Antibody Fv variants against an Actinomycetes plasmid stabilization protein

An arginine on a strand of the target, a plasmid stabilization protein from Actinomycetes, marked the site examined here. The site also included helical arginines, a leucine-bearing hydrophobic patch and scattered acidic residues.

Target sequence: MTYTVRVTSAARRQIRKLPRDGQERVLAVLSLLADEPRPPASKKLTGRSAWRVRTGNWRVIYEIHDDELLIMVIAAGNRRDVYRG

Starting Fv: VH: EVQLVQSGAEVKKPGESLKISCKGSGYSFIYHSIGWVRQMPGKGLEWMGIINPLNSNTRYSPSFQGQVTISADKSITTAYLQWSSLKASDTAMYYCARSHNFFIPNFPHWGQGTLVTVSS VL: DIVMTQTPLSSPVTLGQPASISCRSSQSSPYSNKEMLVYWLQQRPGQPPRLLIYENSNRASGVPDRFSGSGAGTDFTLKISRVEAEDVGVYYCMQDLKDPLTFGGGTKVEIK

A model of the two together, with the target as the first chain:
Amino acid sequence: MTYTVRVTSAARRQIRKLPRDGQERVLAVLSLLADEPRPPASKKLTGRSAWRVRTGNWRVIYEIHDDELLIMVIAAGNRRDVYRG
Amino acid sequence: EVQLVQSGAEVKKPGESLKISCKGSGYSFIYHSIGWVRQMPGKGLEWMGIINPLNSNTRYSPSFQGQVTISADKSITTAYLQWSSLKASDTAMYYCARSHNFFIPNFPHWGQGTLVTVSS
Amino acid sequence: DIVMTQTPLSSPVTLGQPASISCRSSQSSPYSNKEMLVYWLQQRPGQPPRLLIYENSNRASGVPDRFSGSGAGTDFTLKISRVEAEDVGVYYCMQDLKDPLTFGGGTKVEIK
């Protein structure tokens, strides 16, 4: 079952600041999440209704809404920057 | 320069099949989704759906789900909109547009449109 | 589906005067971390649509600064500070909050 992936305005700004190869890595992982929202490389964040997946040095923070087949990307960047967005 | 060039106008009869195309150039095709928009004569715009060429994932407006097929061939940087059996109510202008790919702003580039006329 | 309601349907404007187009969404975001994203398109007679404003208030490349977008929640506005003859056409808002993406019914701007 394929999920719809949406990206918040804050996360869009974060991803747009990444170098080109970072943006392409993030795009690839978001495309993967559309087909598998909980890949083995993902982790649920403690104390939050959110998940984290990494690709290279980059992190993507997202929510899963199974009832709507929706993934909401709320932050992306290197590990430090992800918490500020 | 980013360009989206659509196939030419079509005149068809009800029940015939049709596949129209949208060829992208001047950019990395697989990193940008292609959306399709219908405009019936004298009417507004309707979003039909979108394809991500990287993985061929498609999303459709409920109004068009099961009515059309959206596809892409990344080897020739082309997206398609297809009907298996046209109806007179499919008479419209059809636009392709470069859509967002998760984080890229929507609709920065549009094709010129393909007029489809379906009449008996 | 999110309904986008545009007013007015027609906006005849004296050359050089301002125009203001309103777009209201039928709902605000039901999610705490996803906001409404509104786009404005221009369609000149006989032409494909053209992006003017993305993500509520950002002008697209090549769009003159007489075009501005504003709004939040459910109420959004496109303003043309000084209408020129080339601005004749139909203007559409569109929401990018959730599928299906939906357009307003359009506002025709014409010179009176």
């Amino acid at each position: 079952m394929t999920y719809t992936v949406r990206v918040t305005s804050a996360a869009r700004r974060q991803i747009r600041k990444l170098p080109r190869d970072g943006q392409e890595r993030v795009l690839a992982v978001l495309s993967l999440l559309a087909d598998e929202p909980r890949p083995p490389a993902s982790k649920k964040l403690t104390g939050r209704s959110a998940w984290r997946v990494r690709t290279g040095n980059w992190r993507v923070i997202y929510e899963i809404h199974d009832d709507e087949l929706l993934i909401m990307v709320i932050a992306a960047g290197n590990r430090r920057d992800v918490y500020r967005g | 320069e980013v360009q989206l060039v659509q196939s030419g106008a079509e005149v068809k009869k009800p029940g015939e099949s049709l596949k129209i195309s949208c060829k992208g150039s001047g950019y990395s095709f697989i990193y940008h989704s292609i959306g399709w928009v219908r405009q019936m004569p004298g009417k507004g715009l309707e979003w039909m759906g979108i394809i991500n060429p990287l993985n061929s994932n498609t999303r459709y407006s409920p109004s068009f789900q099961g009515q059309v097929t959206i596809s892409a061939d990344k080897s020739i940087t082309t997206a398609y909109l297809q009907w298996s059996s046209l109806k007179a109510s499919d008479t419209a202008m059809y636009y392709c547009a470069r859509s967002h790919n998760f984080f890229i702003p929507n609709f920065p580039h549009w094709g010129q449109g393909t007029l489809v006329t379906v009449s008996s | 589906d999110i309904v986008m309601t545009q007013t007015p349907l027609s906006s005849p404007v004296t050359l050089g005067q301002p125009a203001s187009i309103s777009c209201r969404s039928s709902q605000s975001s039901p999610y705490s971390n996803k906001e409404m994203l509104v786009y404005w398109l221009q369609q000149r007679p006989g032409q494909p649509p053209r992006l003017l404003i993305y993500e509520n208030s950002n002008r697209a490349s090549g769009v003159p600064d007489r075009f501005s977008g504003s709004g939040a929640g459910t109420d959004f506005t496109l303003k043309i500070s000084r209408v020129e003859a080339e601005d004749v056409g139909v203007y559409y808002c569109m929401q990018d909050l959730k599928d299906p993406l939906t357009f307003g019914g359009g506002t025709k701007v014409e010179i009176k």

All structures and binding outcomes were predicted by computation, and none was measured. Numbering is sequential along each chain. Binder residues are labelled heavy or light, and all others belong to the target. Each variant was compared with the baseline, the best design up to that point.

(1) Swapping heavy tyrosine 31 to lysine and heavy histidine 100 to glutamate improved predicted binding over the starting Fv. Heavy Tyr31 had rested against Glu24 and Leu27, whereas the lysine left Leu27 and formed a salt bridge with Glu24. Heavy His100 had only grazed Arg6 and Arg12, while the glutamate paired with Arg16. Nearby, heavy Phe103 took over Val5 and Leu30 from heavy Phe102. Charge matching probably helped, although neither swap was isolated. Both entered the baseline.

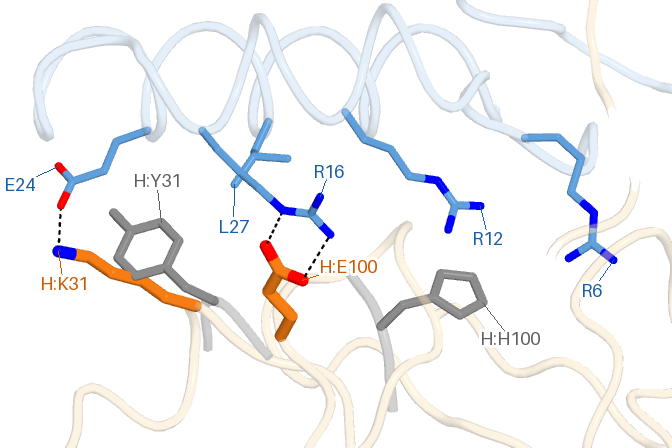
Heavy tyrosine 31 to lysine and histidine 100 to glutamate, with old side chains gray, new ones orange, and target residues including Arg16 and Glu24 blue. In every panel, a dashed line is a polar contact in that particular model; the text counts only contacts that most of the models share.

(2) Light lysine 34 to tryptophan was predicted to leave the Fv about as able to bind. The indole kept the lysine's contacts with Arg6, Thr8 and Met72, reached Leu70 and removed a positive charge near Arg12. These apparent gains brought no clear benefit, and the lysine stayed.

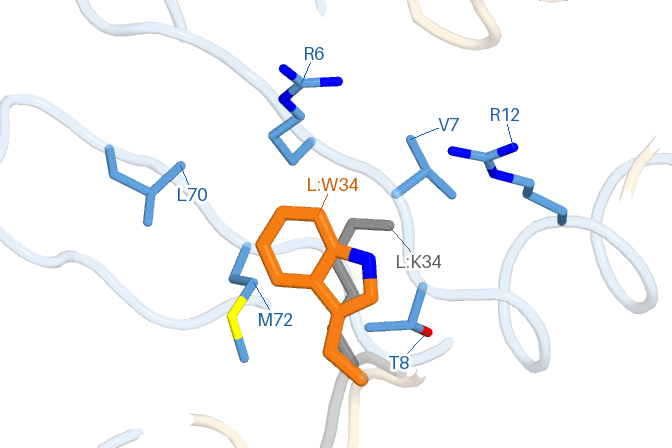
Light lysine 34 to tryptophan, with target Arg6, Thr8, Leu70 and Met72.

(3) Carrying heavy asparagine 57 to glycine and heavy arginine 59 to aspartate, the Fv was expected to attach less firmly. The glycine lost the asparagine's faint contacts with Thr2, Ala34 and Asp35. The aspartate removed a like charge near Arg6 but found no steady partner, and light Glu35 lost its hydrogen bond to Ser9. Glycine may also have loosened the loop. Neither swap was kept.

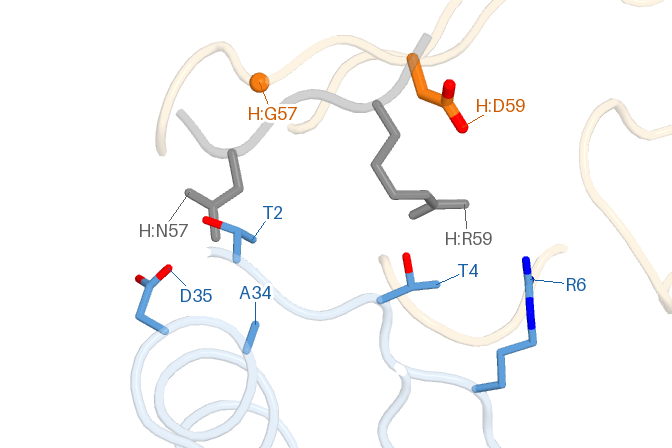
Heavy asparagine 57 to glycine and arginine 59 to aspartate, with target Thr2, Arg6 and Asp35.

(4) With heavy phenylalanine 103 to tryptophan, the modelled complex was about as tight as the baseline's. The larger ring kept Val5 and Leu30 but exchanged Leu27 and Ser31 for Ala34, suggesting that the hydrophobic patch accepted extra bulk without rewarding it. Phenylalanine was retained.

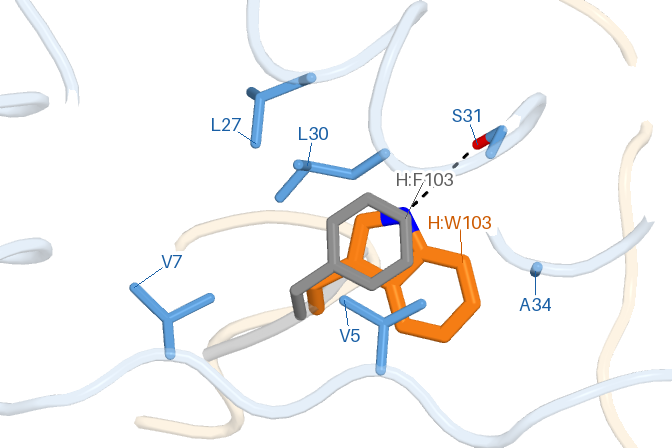
Heavy phenylalanine 103 to tryptophan, with target Val5, Leu27, Leu30 and Ala34.

(5) Heavy isoleucine 104 to glutamate with light asparagine 33 to arginine left a far weaker predicted binder. The glutamate still lay against Arg12 and paired with Arg16, but heavy Glu100 lost its own bridge to Arg16. Light Arg33 replaced a hydrogen bond to Glu63 with a salt bridge and touched Ile74, yet came close to Arg48. Competition between the acids or repulsion between the arginines could explain the drop. Both swaps were discarded.

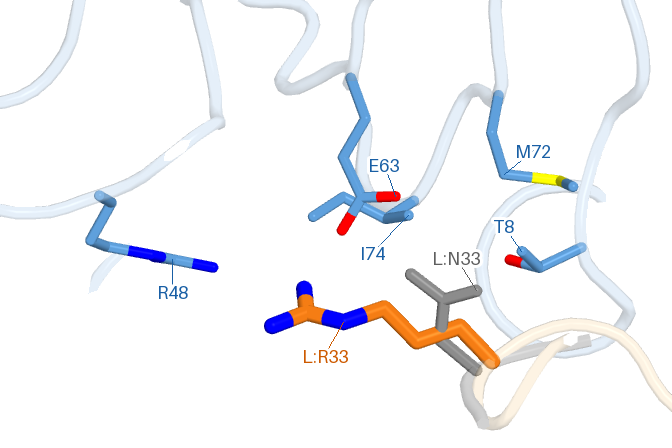
Light asparagine 33 to arginine, with target Arg48, Glu63 and Ile74.

(6) The computed consequence of light leucine 37 to glycine was weakened binding. This CDR-L1 leucine had sat against Ser9 and Arg12, while glycine made no lasting contact. Light Glu35 lost its hydrogen bond to Ser9, and a new one from light Lys34 to the Val7 backbone apparently did not compensate. The leucine remained.

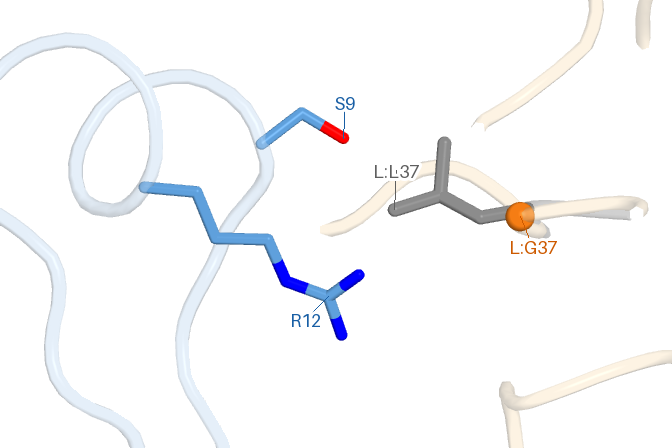
Light leucine 37 to glycine, with target Ser9 and Arg12.

(7) Swapping heavy histidine 32 to serine and heavy asparagine 57 to arginine did essentially nothing to predicted binding. Neither residue at heavy position 32 engaged the target steadily. Heavy Arg57 turned marginal contacts into packing against Thr2 and a salt bridge with Asp35, perhaps offset by the cost of ordering a long side chain. The baseline stood.

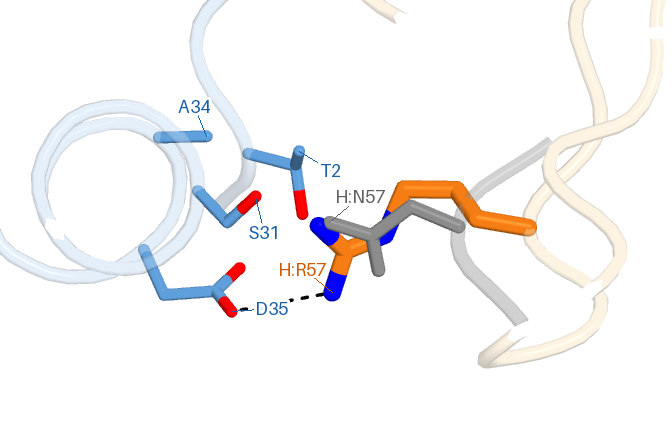
Heavy asparagine 57 to arginine, with target Thr2 and Asp35.

(8) Light aspartate 96 to glutamine with light lysine 98 to tyrosine was predicted to leave the Fv less able to bind. The glutamine gave up the aspartate's salt bridge with Arg12, whereas light position 98 merely brushed Arg6 before and after. The lost CDR-L3 acid was the likelier cause, though it was not tested alone. Neither swap was adopted.

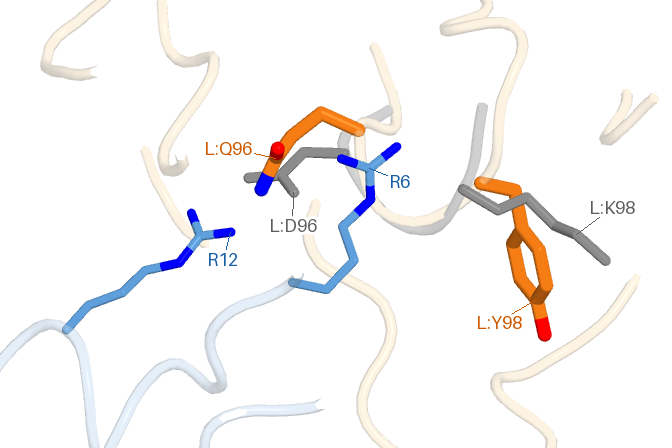
Light aspartate 96 to glutamine and lysine 98 to tyrosine, with target Arg6 and Arg12.

(9) Carrying heavy phenylalanine 102 to leucine, the Fv was expected to attach more firmly. Both side chains only skimmed Leu27 and Ser31, so the contacts did not explain the gain. A smaller residue may have fitted CDR-H3 better while heavy Phe103 occupied the patch. This variant became the baseline.

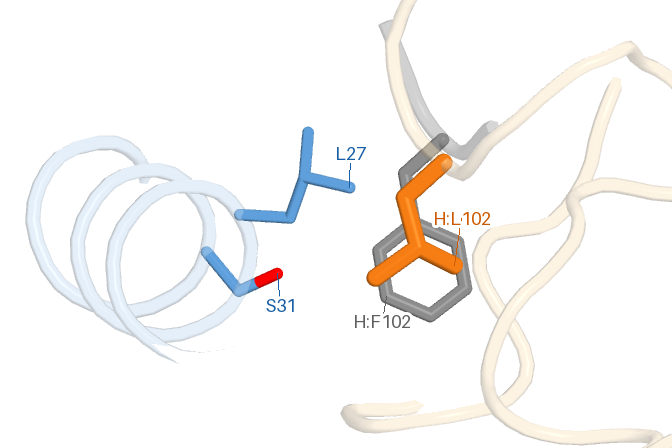
Heavy phenylalanine 102 to leucine, with target Leu27 and Ser31.

(10) With heavy phenylalanine 103 to isoleucine and light aspartate 96 to threonine, the modelled complex was looser. The isoleucine held Val5, Leu27 and Leu30 but lost Ser31. The threonine offered only a hydrogen bond to Arg12, where the aspartate had formed salt bridges with Arg6 and Arg12. Losing the ring, the charge or both may have mattered, and the baseline was unchanged.

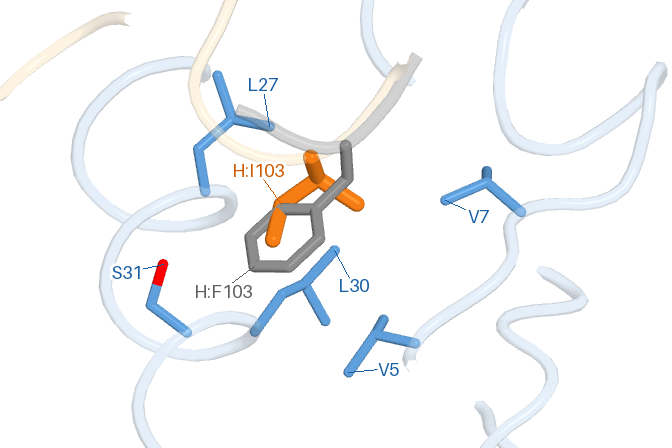
Heavy phenylalanine 103 to isoleucine, with target Val5, Leu27, Leu30 and Ser31.

(11) Light leucine 37 to isoleucine left an about equally good predicted binder. The leucine touched Ser9 and Arg12 only lightly in this baseline, and the isoleucine did likewise while also grazing Val7. Given the glycine result, aliphatic bulk seemed to matter more than its branching. The swap was not carried forward.

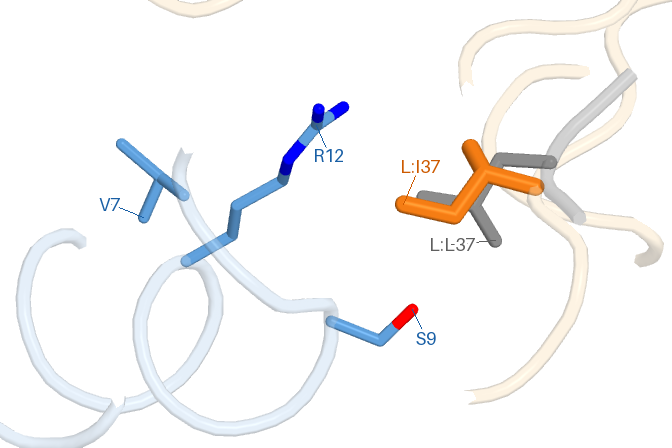
Light leucine 37 to isoleucine, with target Val7, Ser9 and Arg12.

(12) The computed consequence of heavy asparagine 57 to arginine alone was weakened binding. A salt bridge replaced the hydrogen bond to Asp35, but contact with Thr2 disappeared, as did the bond from heavy Asn55 to the Ser31 backbone. Arginine may have disturbed CDR-H2 here, although it had been tolerated in variant 7, alongside heavy Ser32 on an earlier baseline. Asparagine was kept.

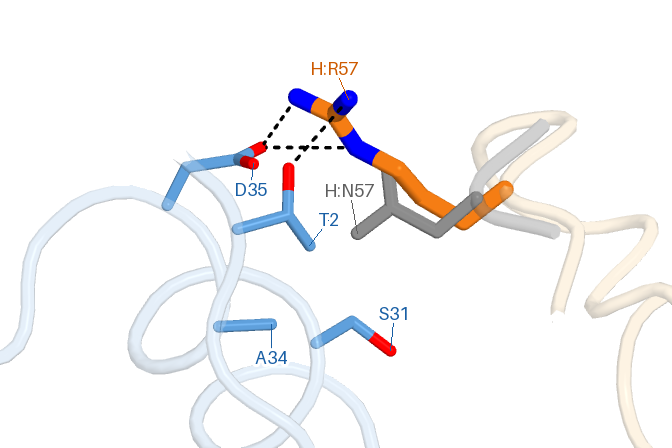
Heavy asparagine 57 to arginine, with target Thr2, Ser31 and Asp35.

(13) Swapping heavy phenylalanine 103 to histidine and light glutamate 35 to tyrosine had essentially no effect on predicted binding. The histidine preserved the ring's packing and added hydrogen bonds to Ser31 and the Leu27 backbone. The tyrosine met Thr8, where the glutamate had brushed Ser9. Losses elsewhere, including the bond between light Asn33 and Glu63, may have cancelled these gains. The baseline stood.

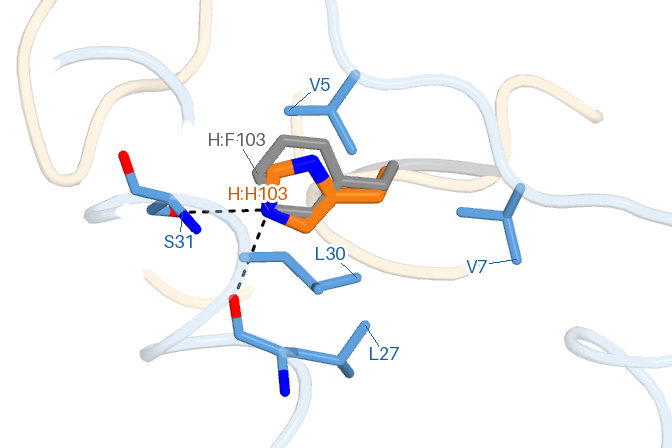
Heavy phenylalanine 103 to histidine, with target Val5, Leu27, Leu30 and Ser31.

(14) Heavy lysine 31 to phenylalanine with heavy proline 105 to aspartate was predicted to leave the Fv better able to bind. The phenylalanine gave up the Glu24 salt bridge but lay across Glu24 and Leu27. The proline had scarcely reached Arg12, whereas the aspartate paired with Arg6, taking over from light Asp96. Heavy Leu102 also settled against Leu27. Either fuller hydrophobic cover or a better placed acid could have been responsible, and both swaps entered the baseline.

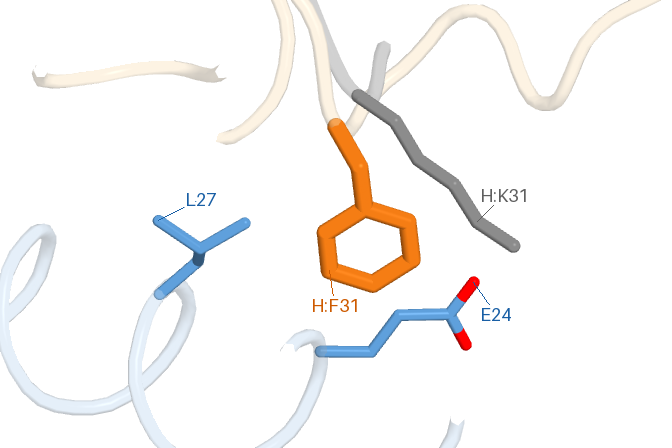
Heavy lysine 31 to phenylalanine, with target Glu24 and Leu27.

(15) Carrying heavy isoleucine 104 to aspartate and heavy asparagine 106 to glutamate, the Fv was expected to attach far less firmly. The aspartate stayed against Arg12 and formed salt bridges with Arg12 and Arg16. The glutamate also paired with Arg16, which the asparagine had hardly touched, while light Leu37 lost contact with Arg12. The contacts alone did not explain so large a drop, but crowding acids around heavy Asp105 may have strained the loop. Neither swap was kept.

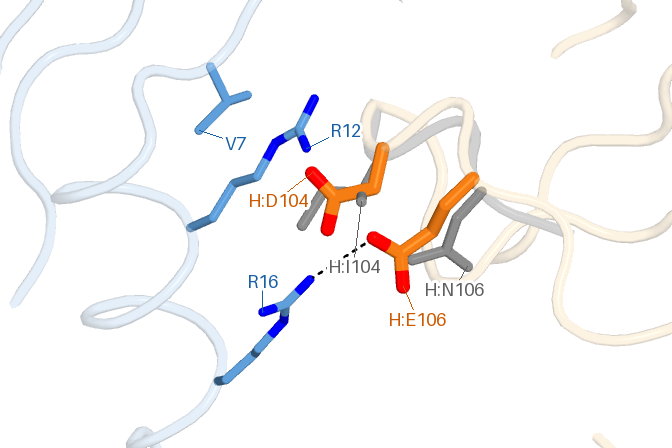
Heavy isoleucine 104 to aspartate and asparagine 106 to glutamate, with target Arg12 and Arg16.

Variant 14 was the best overall, with a confidently modelled interface and predicted binding far better than that of the starting Fv. It differed from the start by heavy Phe31, Glu100, Leu102 and Asp105.

Final Fv: VH: EVQLVQSGAEVKKPGESLKISCKGSGYSFIFHSIGWVRQMPGKGLEWMGIINPLNSNTRYSPSFQGQVTISADKSITTAYLQWSSLKASDTAMYYCARSENLFIDNFPHWGQGTLVTVSS VL: DIVMTQTPLSSPVTLGQPASISCRSSQSSPYSNKEMLVYWLQQRPGQPPRLLIYENSNRASGVPDRFSGSGAGTDFTLKISRVEAEDVGVYYCMQDLKDPLTFGGGTKVEIK

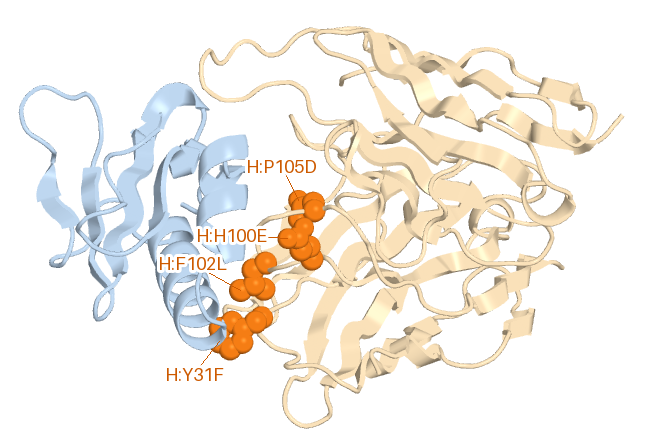
The final complex, with the target pale blue, the binder pale orange and side chains that differ from the start as orange spheres.

The predictions favored well-spaced acids facing the target's arginines: heavy Asp105 and light Asp99 at Arg6, light Asp96 at Arg12, heavy Glu100 at Arg16, and light Glu55 between Arg12 and Arg16. Over the patch of Val5, Leu27 and Leu30, they favored a ring at heavy 103 and leucine at heavy 102, with phenylalanine at heavy 31 in the best combination. Aliphatic side chains at heavy 104 and light 37 suited the surface around Arg12, and asparagines at heavy 57 and light 33 suited Asp35 and Glu63, respectively. The predictions argued against glycine at light 37 and gave no support for arginine at heavy 57. On the evidence of paired swaps only, they also argued against neutralizing light Asp96 or placing an acid at heavy 104, even when that acid formed new salt bridges.